# Substitutions in a nanobody against a DUF2283 protein

The target is a DUF2283 domain-containing protein from Chloroflexota, possibly a single domain of it.

Target sequence: MIDLQYDEEADAIYIRLSDKDYSYGEELDRERRVDYAADATPIGVELLCISTGVDLRDLPEQKTIAKLLAKHRVKVLAS

The site lies mostly on strands, where the target's A12, I13, Y14 and I43 offer nonpolar surface among polar residues such as Q5, D7, R16 and E46. A helix contributes E9, and a loop adds D21 and Y22.

Starting nanobody: QVQLQESGGGLVQAGGSLRLSCAASERIDDFFYMGWFRQGPGKEREFAAAINMWIGRTYYADSVKGRFTISRDNDKNTVYLQMNSLKPDDTAVYYCAATKEYLSRRLSLPEAWEYWGQGTQVTVSS

Predicted complex (target, then binder):
């Protein structure tokens, strides 16, 4: 089930991409982290500083994430 | 109304082990995080461990990493803290905590957590 949660105080979003259990994470940069299951399936994405716009480059499931962010009126940066 | 009840505290010799339990009055899947804080004599309440109930990611304070393991049992509505290789410095009242809010990078802040247990004493003798 794909869903998201917002931490307004931290200006951050977590997006769940899969029901599989967490195994490890990878920081793409200071604002973007991808969490993975043991089989390397992406299971979630943490995005910081979302009020200034979200960079989707190199994220898994970019089209799905973009649609979800648009539905929740979160700005996506042009790349 | 959410109630959290800790158990499993006690007196143990250094190098020993204890397992703390935290039973919740509602389904633990209703929380985003559950975790443990501790307060030693004359010290501030400090973060020990947490688990993200949404994806299962675990988090540990550096002082307990490798010695403590947090886990959950959804069927028993309980979160556990397995404490191995205990040291006198681990002596503290251990509090179970929970929140229904996503906390980005704020897990170590006691004020960010919504629900608290009454605490269970752990004493490690040298």
């Amino acid at each position: 089930m794909i869903d998201l949660q917002y931490d307004e105080e931290a200006d951050a979003i977590y997006i769940r991409l899969s029901d599989k259990d967490y195994s490890y994470g990878e920081e793409l940069d200071r604002e973007r982290r991808v969490d993975y299951a043991a089989d390397a399936t992406p299971i979630g994405v943490e995005l910081l500083c979302i009020s200034t716009g979200v960079d989707l480059r190199d994220l898994p499931e970019q089209k799905t994430i973009a649609k979800l962010l648009a539905k929740h009126r979160v700005k996506v940066l042009a790349s | 109304q959410v109630q959290l009840q800790e158990s499993g505290g006690g007196l143990v010799q250094a190098g020993g082990s204890l397992r703390l339990s935290c039973a919740a009055s509602e389904r633990i899947d209703d929380f985003f995080y559950m975790g443990w804080f501790r307060q030693g004599p004359g010290k501030e309440r400090e973060f020990a461990a947490a688990i993200n109930m949404w994806i299962g990611r675990t988090y540990y304070a550096d002082s307990v990493k490798g010695r403590f393991t947090i886990s959950r049992d959804n069927d028993k509505n309980t979160v556990y803290l397995q404490m191995n290789s205990l040291k006198p410095d681990d002596t503290a009242v251990y509090y179970c905590a929970a929140t229904k809010e996503y906390l980005s990078r704020r897990l170590s802040l006691p004020e960010a957590w919504e629900y608290w247990g009454q605490g269970t004493q752990v004493t490690v003798s040298s």

Numbering runs sequentially along each chain, not by an antibody scheme. All structures and binding changes here are computed predictions, not measurements. Each step alters the reference, meaning the best design so far, and is compared with it; substitutions carry forward only when they make a new reference.

## F32E/L103Y/R105K

Is the F32E/L103Y/R105K version a better binder than the reference? No, it is predicted to be far poorer. In the reference, F32 in CDR1 rests on target Q5, while in CDR3 L103 grazes target D7 and R105 forms salt bridges with target E27 and E46. The variant has no reliable placement, perhaps partly because it brings a carboxylate to an acidic site.

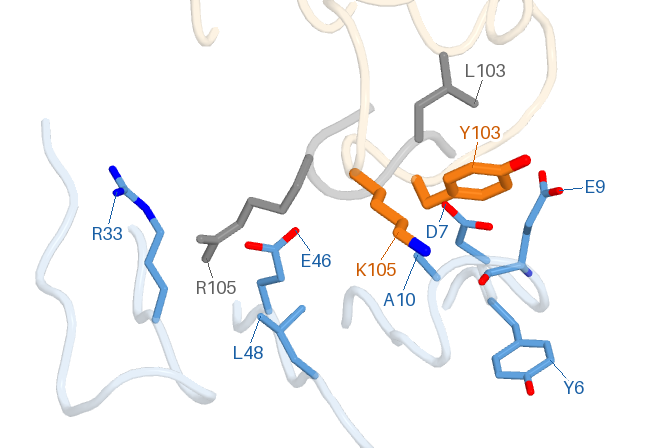
R105K and L103Y overlaid on the reference pose near target D7 and E46, with old side chains gray, new ones orange and target residues blue. The close-ups each come from a single predicted structure, whose polar contacts are dashed; the text goes by what most predictions agree on, which may be fewer bonds.

## Y102V/S104V/R105Y

Does Y102V/S104V/R105Y compromise binding? Yes, predicted binding suffers severely. The binder's Y102 lies across target Q5, Y6, D7, A12, I13 and Y14. It and S104 hydrogen-bond to target E46, which also pairs with R105. Replacing these partners of E46 together may explain why no convincing complex emerges.

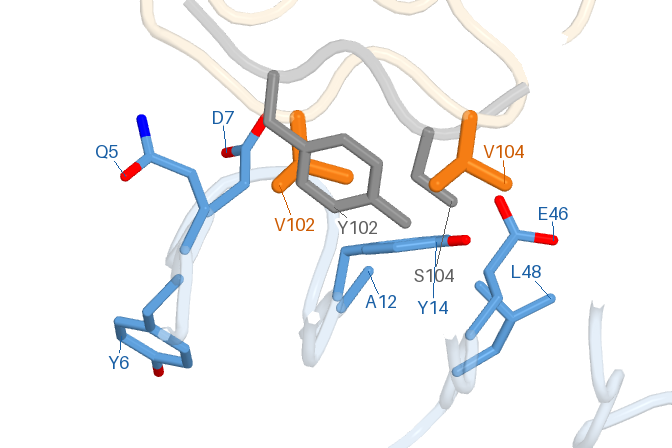
Y102V and S104V beside target D7, Y14 and E46.

## G56I/Y102H

Does G56I/Y102H reduce affinity? Yes, predicted affinity falls sharply, and the binding geometry becomes uncertain. G56 in CDR2 only brushes target Y22, where isoleucine could crowd the loop. Histidine is shorter and more polar than tyrosine and may fit the patch under Y102 poorly.

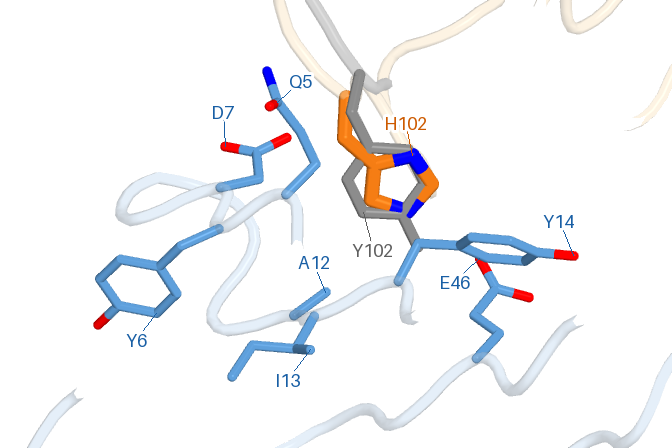
Y102H among target Q5, A12, Y14 and E46.

## N52D/S104G

Does N52D/S104G leave binding unchanged? No, modelled binding drops steeply. N52 has no lasting target contact, whereas S104 hydrogen-bonds to target E46 and, through backbone, to D7. Glycine may loosen CDR3 and aspartate adds negative charge, but without a dependable pose the cause stays open.

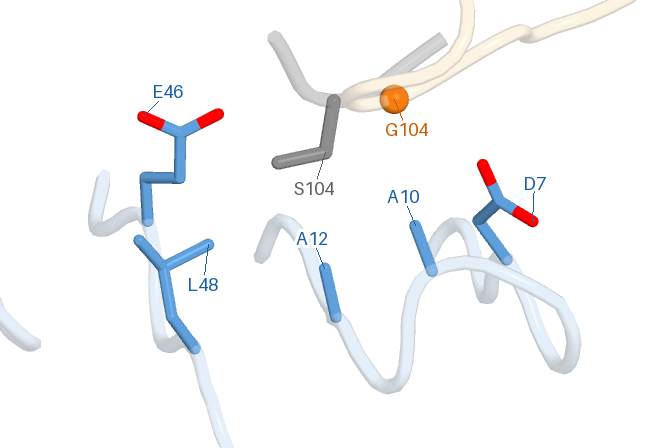
S104G near target D7, A10 and E46.

## R57Y/Y102W

Does R57Y/Y102W help or hurt? It hurts predicted binding badly. R57 leans on target Y22, close to the like-charged target R33. Tyrosine removes that potential repulsion, yet the variant finds no settled position. Tryptophan may be too bulky at 102, and it lacks tyrosine's hydroxyl for target E46.

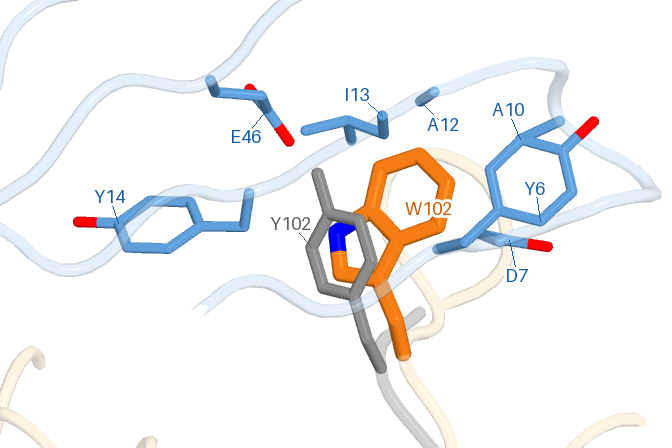
Y102W overlaid on the reference pose by target D7, Y14 and E46.

## I55P/R57S

Does I55P/R57S make a better binder? No, a much poorer one is predicted, with no trustworthy pose. I55 nestles against target Y14, Y22, D35 and I43, and its backbone hydrogen-bonds to that of Y22. Proline could distort this pairing, while serine offers Y22 less surface than R57 does.

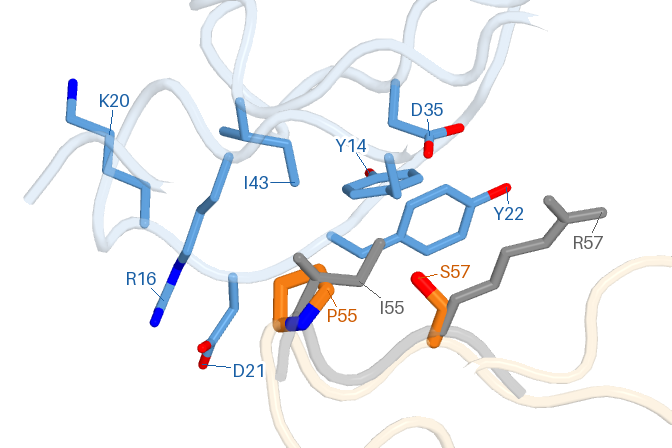
I55P and R57S overlaid on the reference pose near target Y14, Y22 and I43.

## Y102S/L103F/R106W

Is binding compromised by Y102S/L103F/R106W? Yes, heavily, according to the prediction, which leaves the complex unresolved. Serine removes the broad ring of Y102, phenylalanine enlarges a residue that scarcely meets target D7, and tryptophan cannot reproduce R106's salt bridges to target D7 and E9. Any of these could contribute.

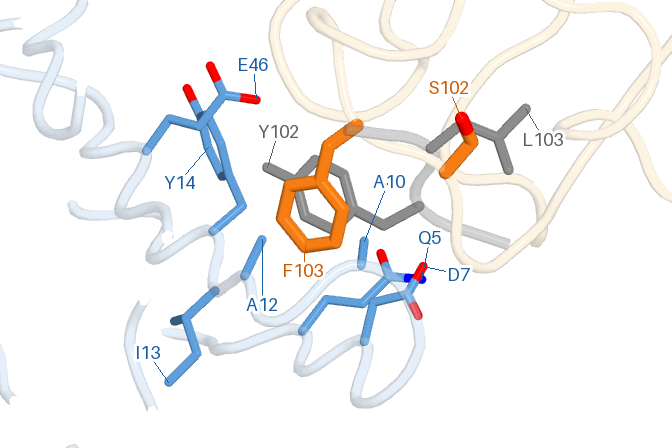
Y102S and L103F beside target D7, A12 and Y14.

## L103A/S104A

Does L103A/S104A reduce affinity? No, predicted affinity increases, and this becomes the reference. A103 still skims target D7, and A104 keeps the backbone hydrogen bond to D7 while giving up serine's bond to target E46. The binder's K100 and Y102 gain backbone hydrogen bonds to target Q5, and F32 picks up contact with target Y14 as I55 loses it. Smaller side chains may let CDR3 settle closer to the strand, though neither substitution can be credited alone.

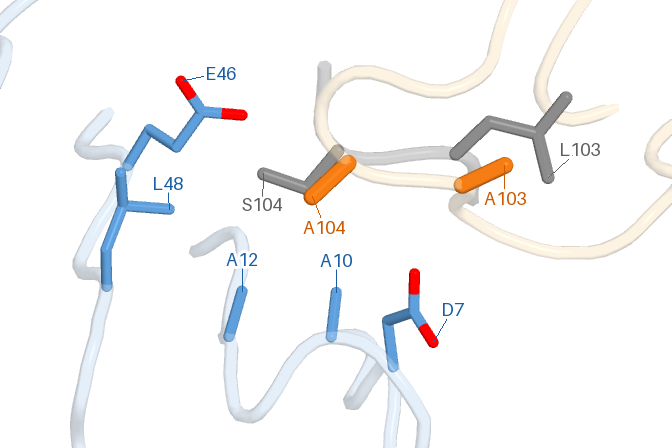
L103A and S104A near target D7, A10 and E46.

## W54F/K100Y/E101T

Is binding unchanged by W54F/K100Y/E101T? No, computed binding goes far down, and no clear pose remains. W54 spans target D3, L4, Q5, Y14 and R16, a surface that phenylalanine probably covers less fully. The other substitutions could disturb K100's backbone bond to target Q5, which E101 touches only lightly.

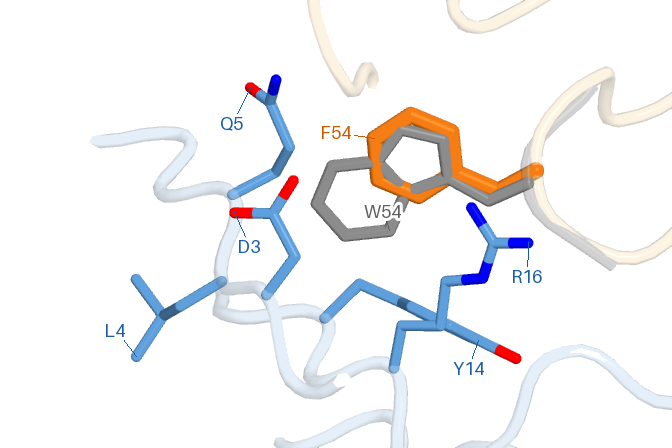
W54F against target D3, L4, Q5, Y14 and R16.

## D29S/A112L

Does D29S/A112L help or hurt? It helps predicted binding, and both substitutions join the reference. Neither position holds a steady target contact before or after, so contacts do not explain the gain. Shedding a negative charge or altering loop support might act indirectly.

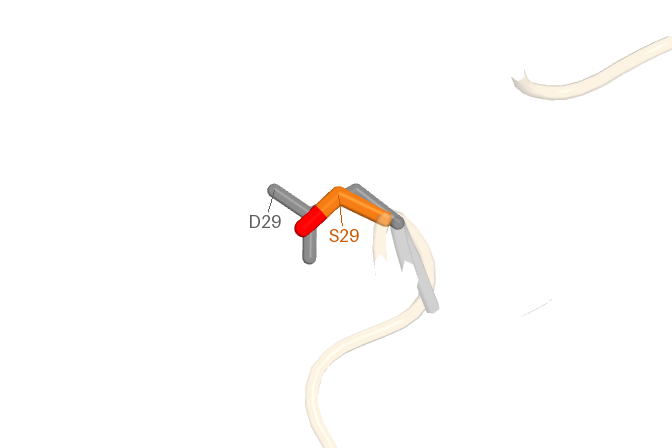
D29S, with no target residue close enough to draw.

## R105D/E114D

Is the R105D/E114D version better than the reference? No, it is predicted to bind less well. R105's salt bridge to target E46 disappears, and D105 makes no stable contact, as might be expected between like charges. Position 114 stays off the interface, making the charge reversal the likelier cause.

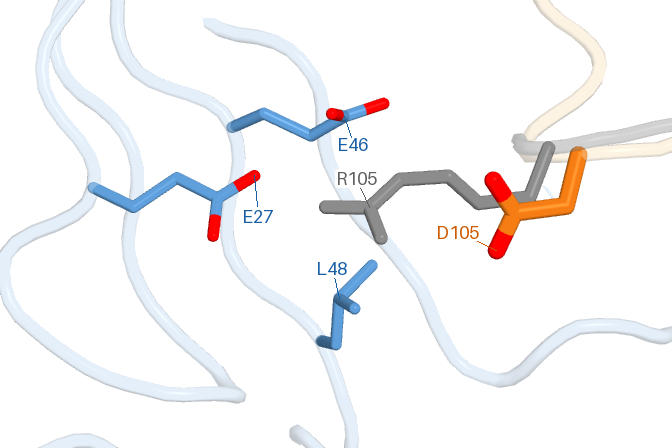
R105D near target E27, E46 and L48.

## N52V/A103H

Does N52V/A103H compromise binding? Yes, modelled binding is much weaker. Position 52 loses a faint contact with target Y14, while H103 grazes target D7 as alanine does. The binder's R57 even gains contact with target R33 and a salt bridge to target D35, so the contacts leave this large loss unexplained.

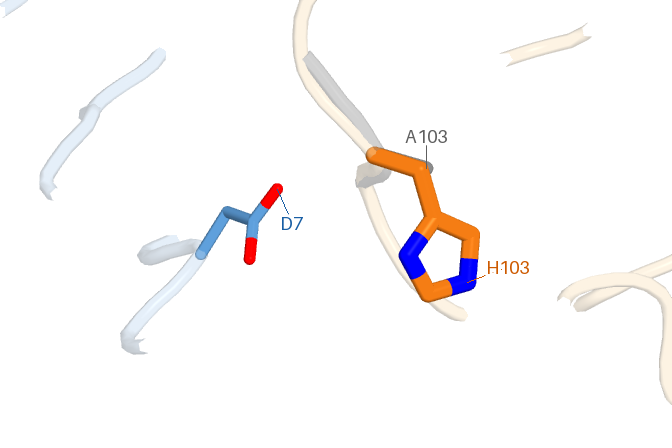
A103H beside target D7.

## T99V/L107Y/W113Y

Does T99V/L107Y/W113Y lower affinity? No, affinity is predicted to rise, and all three enter the reference. None of these CDR3 positions steadily touches the target in either version, and K100 loses its backbone bond to target Q5. The contacts offer no explanation; an effect on loop shape is possible.

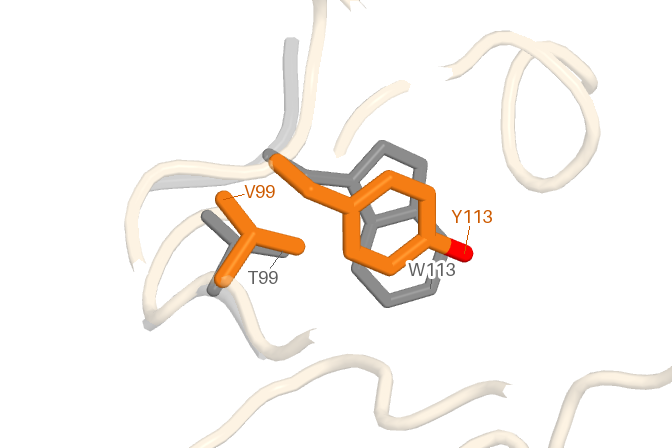
T99V and W113Y, with no target residue within drawing range.

## F32W/Y102A

Does F32W/Y102A leave binding unchanged? No, predicted binding plunges, and the nanobody cannot be placed reliably. F32 lies against target Y14, where tryptophan would need more room. Alanine strips away Y102's ring and its hydrogen bond to target E46, plausibly the greater loss.

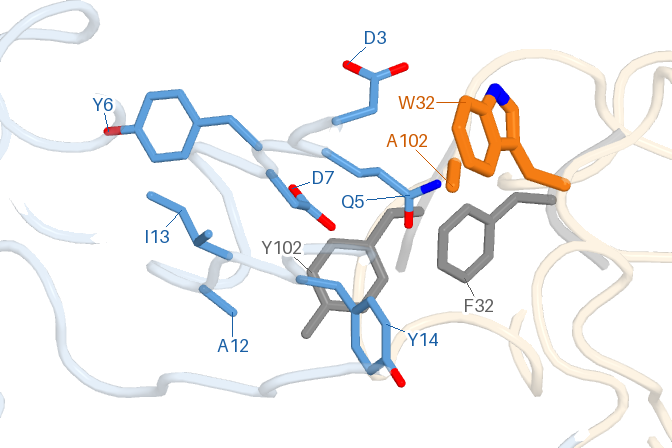
F32W and Y102A near target Q5, D7 and Y14.

## W54F/Y102S

Does W54F/Y102S help or hurt? It hurts greatly in the prediction, leaving no credible pose. W54 and Y102 both cover target Q5 and Y14, reaching them from different loops. Shrinking both probably removes much of the buried surface.

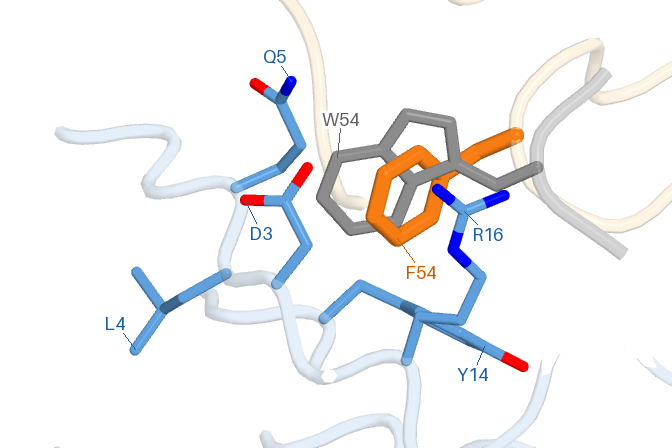
W54F beside target Q5, Y14 and R16.

## F32W/E101K/A104S

Does F32W/E101K/A104S give a better binder? No, it is modelled as far poorer. W32 keeps the contact with target Y14, K101 loses a slight touch on target Q5, and S104 restores the hydrogen bond to target E46. Meanwhile Y102 gains contact with target Y6 but loses its backbone bond to Q5 and its packing against E46. That shift may outweigh the restored bond.

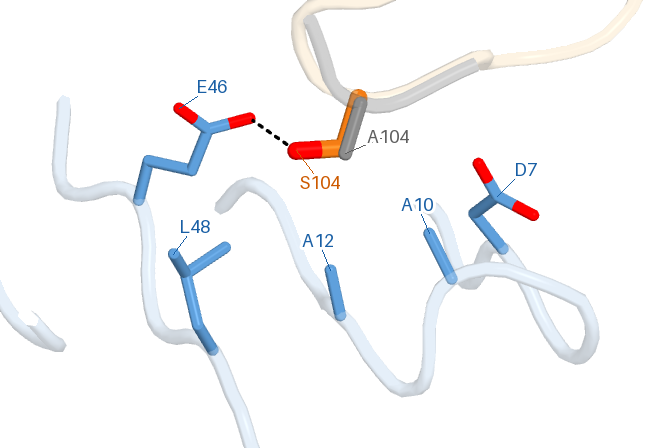
A104S near target D7, A12 and E46.

## I55N/Y102F/R106E

Is binding compromised by I55N/Y102F/R106E? Yes, a severe loss is predicted, with no well-defined complex. Asparagine puts a polar group where I55 meets target Y14, Y22 and I43. Phenylalanine lacks the hydroxyl for target E46, and glutamate would likely repel target D7 and E9, the partners of R106.

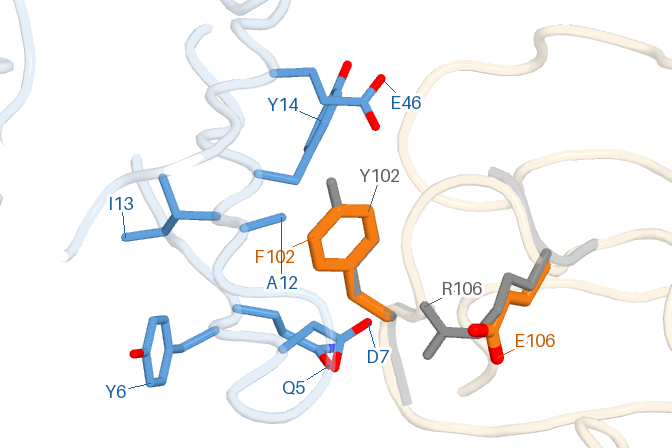
Y102F and R106E with target D7, Y14 and E46.

## R57W/A104M

Does R57W/A104M reduce affinity? Yes, computed affinity decreases greatly, and the pose is uncertain. R57 sits against target Y22, and A104 lies close enough to target D7 for a backbone hydrogen bond. Bulkier side chains may crowd either spot.

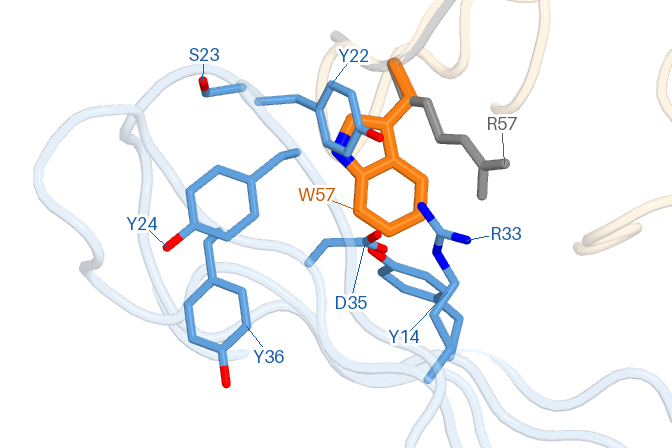
R57W overlaid on the reference pose near target Y22, R33 and D35.

## What this target wants

The best design carries D29S/T99V/L103A/S104A/L107Y/A112L/W113Y. It is predicted to bind far better than the start, with moderate confidence in its interface.

Final sequence: QVQLQESGGGLVQAGGSLRLSCAASERISDFFYMGWFRQGPGKEREFAAAINMWIGRTYYADSVKGRFTISRDNDKNTVYLQMNSLKPDDTAVYYCAAVKEYAARRYSLPELYEYWGQGTQVTVSS

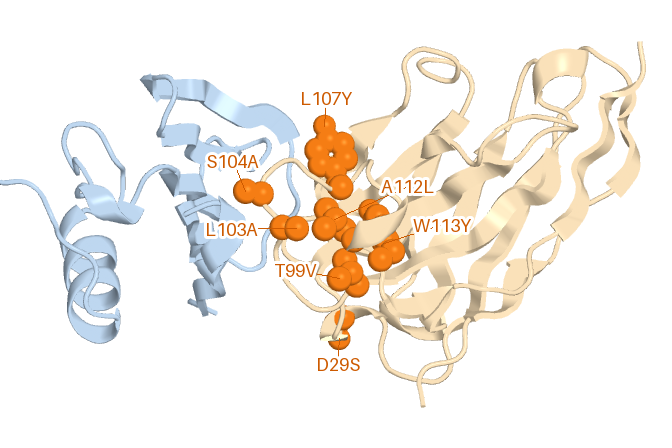
The final complex, with the target pale blue, the binder pale orange and side chains that differ from the start as orange spheres.

The predictions favor an aromatic core: the binder's W54 over target D3, L4, Q5, Y14 and R16, and Y102 across the strands, hydrogen-bonded to target Q5 and E46. Hydrophobic I55 adds packing and backbone pairing with target Y22, while F32 rests on target Y14 and R57 on Y22. Every variant replacing one of these fares much worse, although always with other substitutions present.

Around that core, the predictions favor positive charge facing the target's acids: R106 with target D7 and E9, and framework R72 with target D21. Arginine also seems preferable at 105, though its salt bridges are absent from the final interface. Small side chains suit 103 and 104, where paired alanines preserve the backbone bond to target D7.

The predictions argue against resizing the core aromatics, putting proline or a polar residue at 55, adding bulk at 103 or 104, and placing acids at 105 or 106. They favor keeping the core intact while exploring loop positions outside the interface.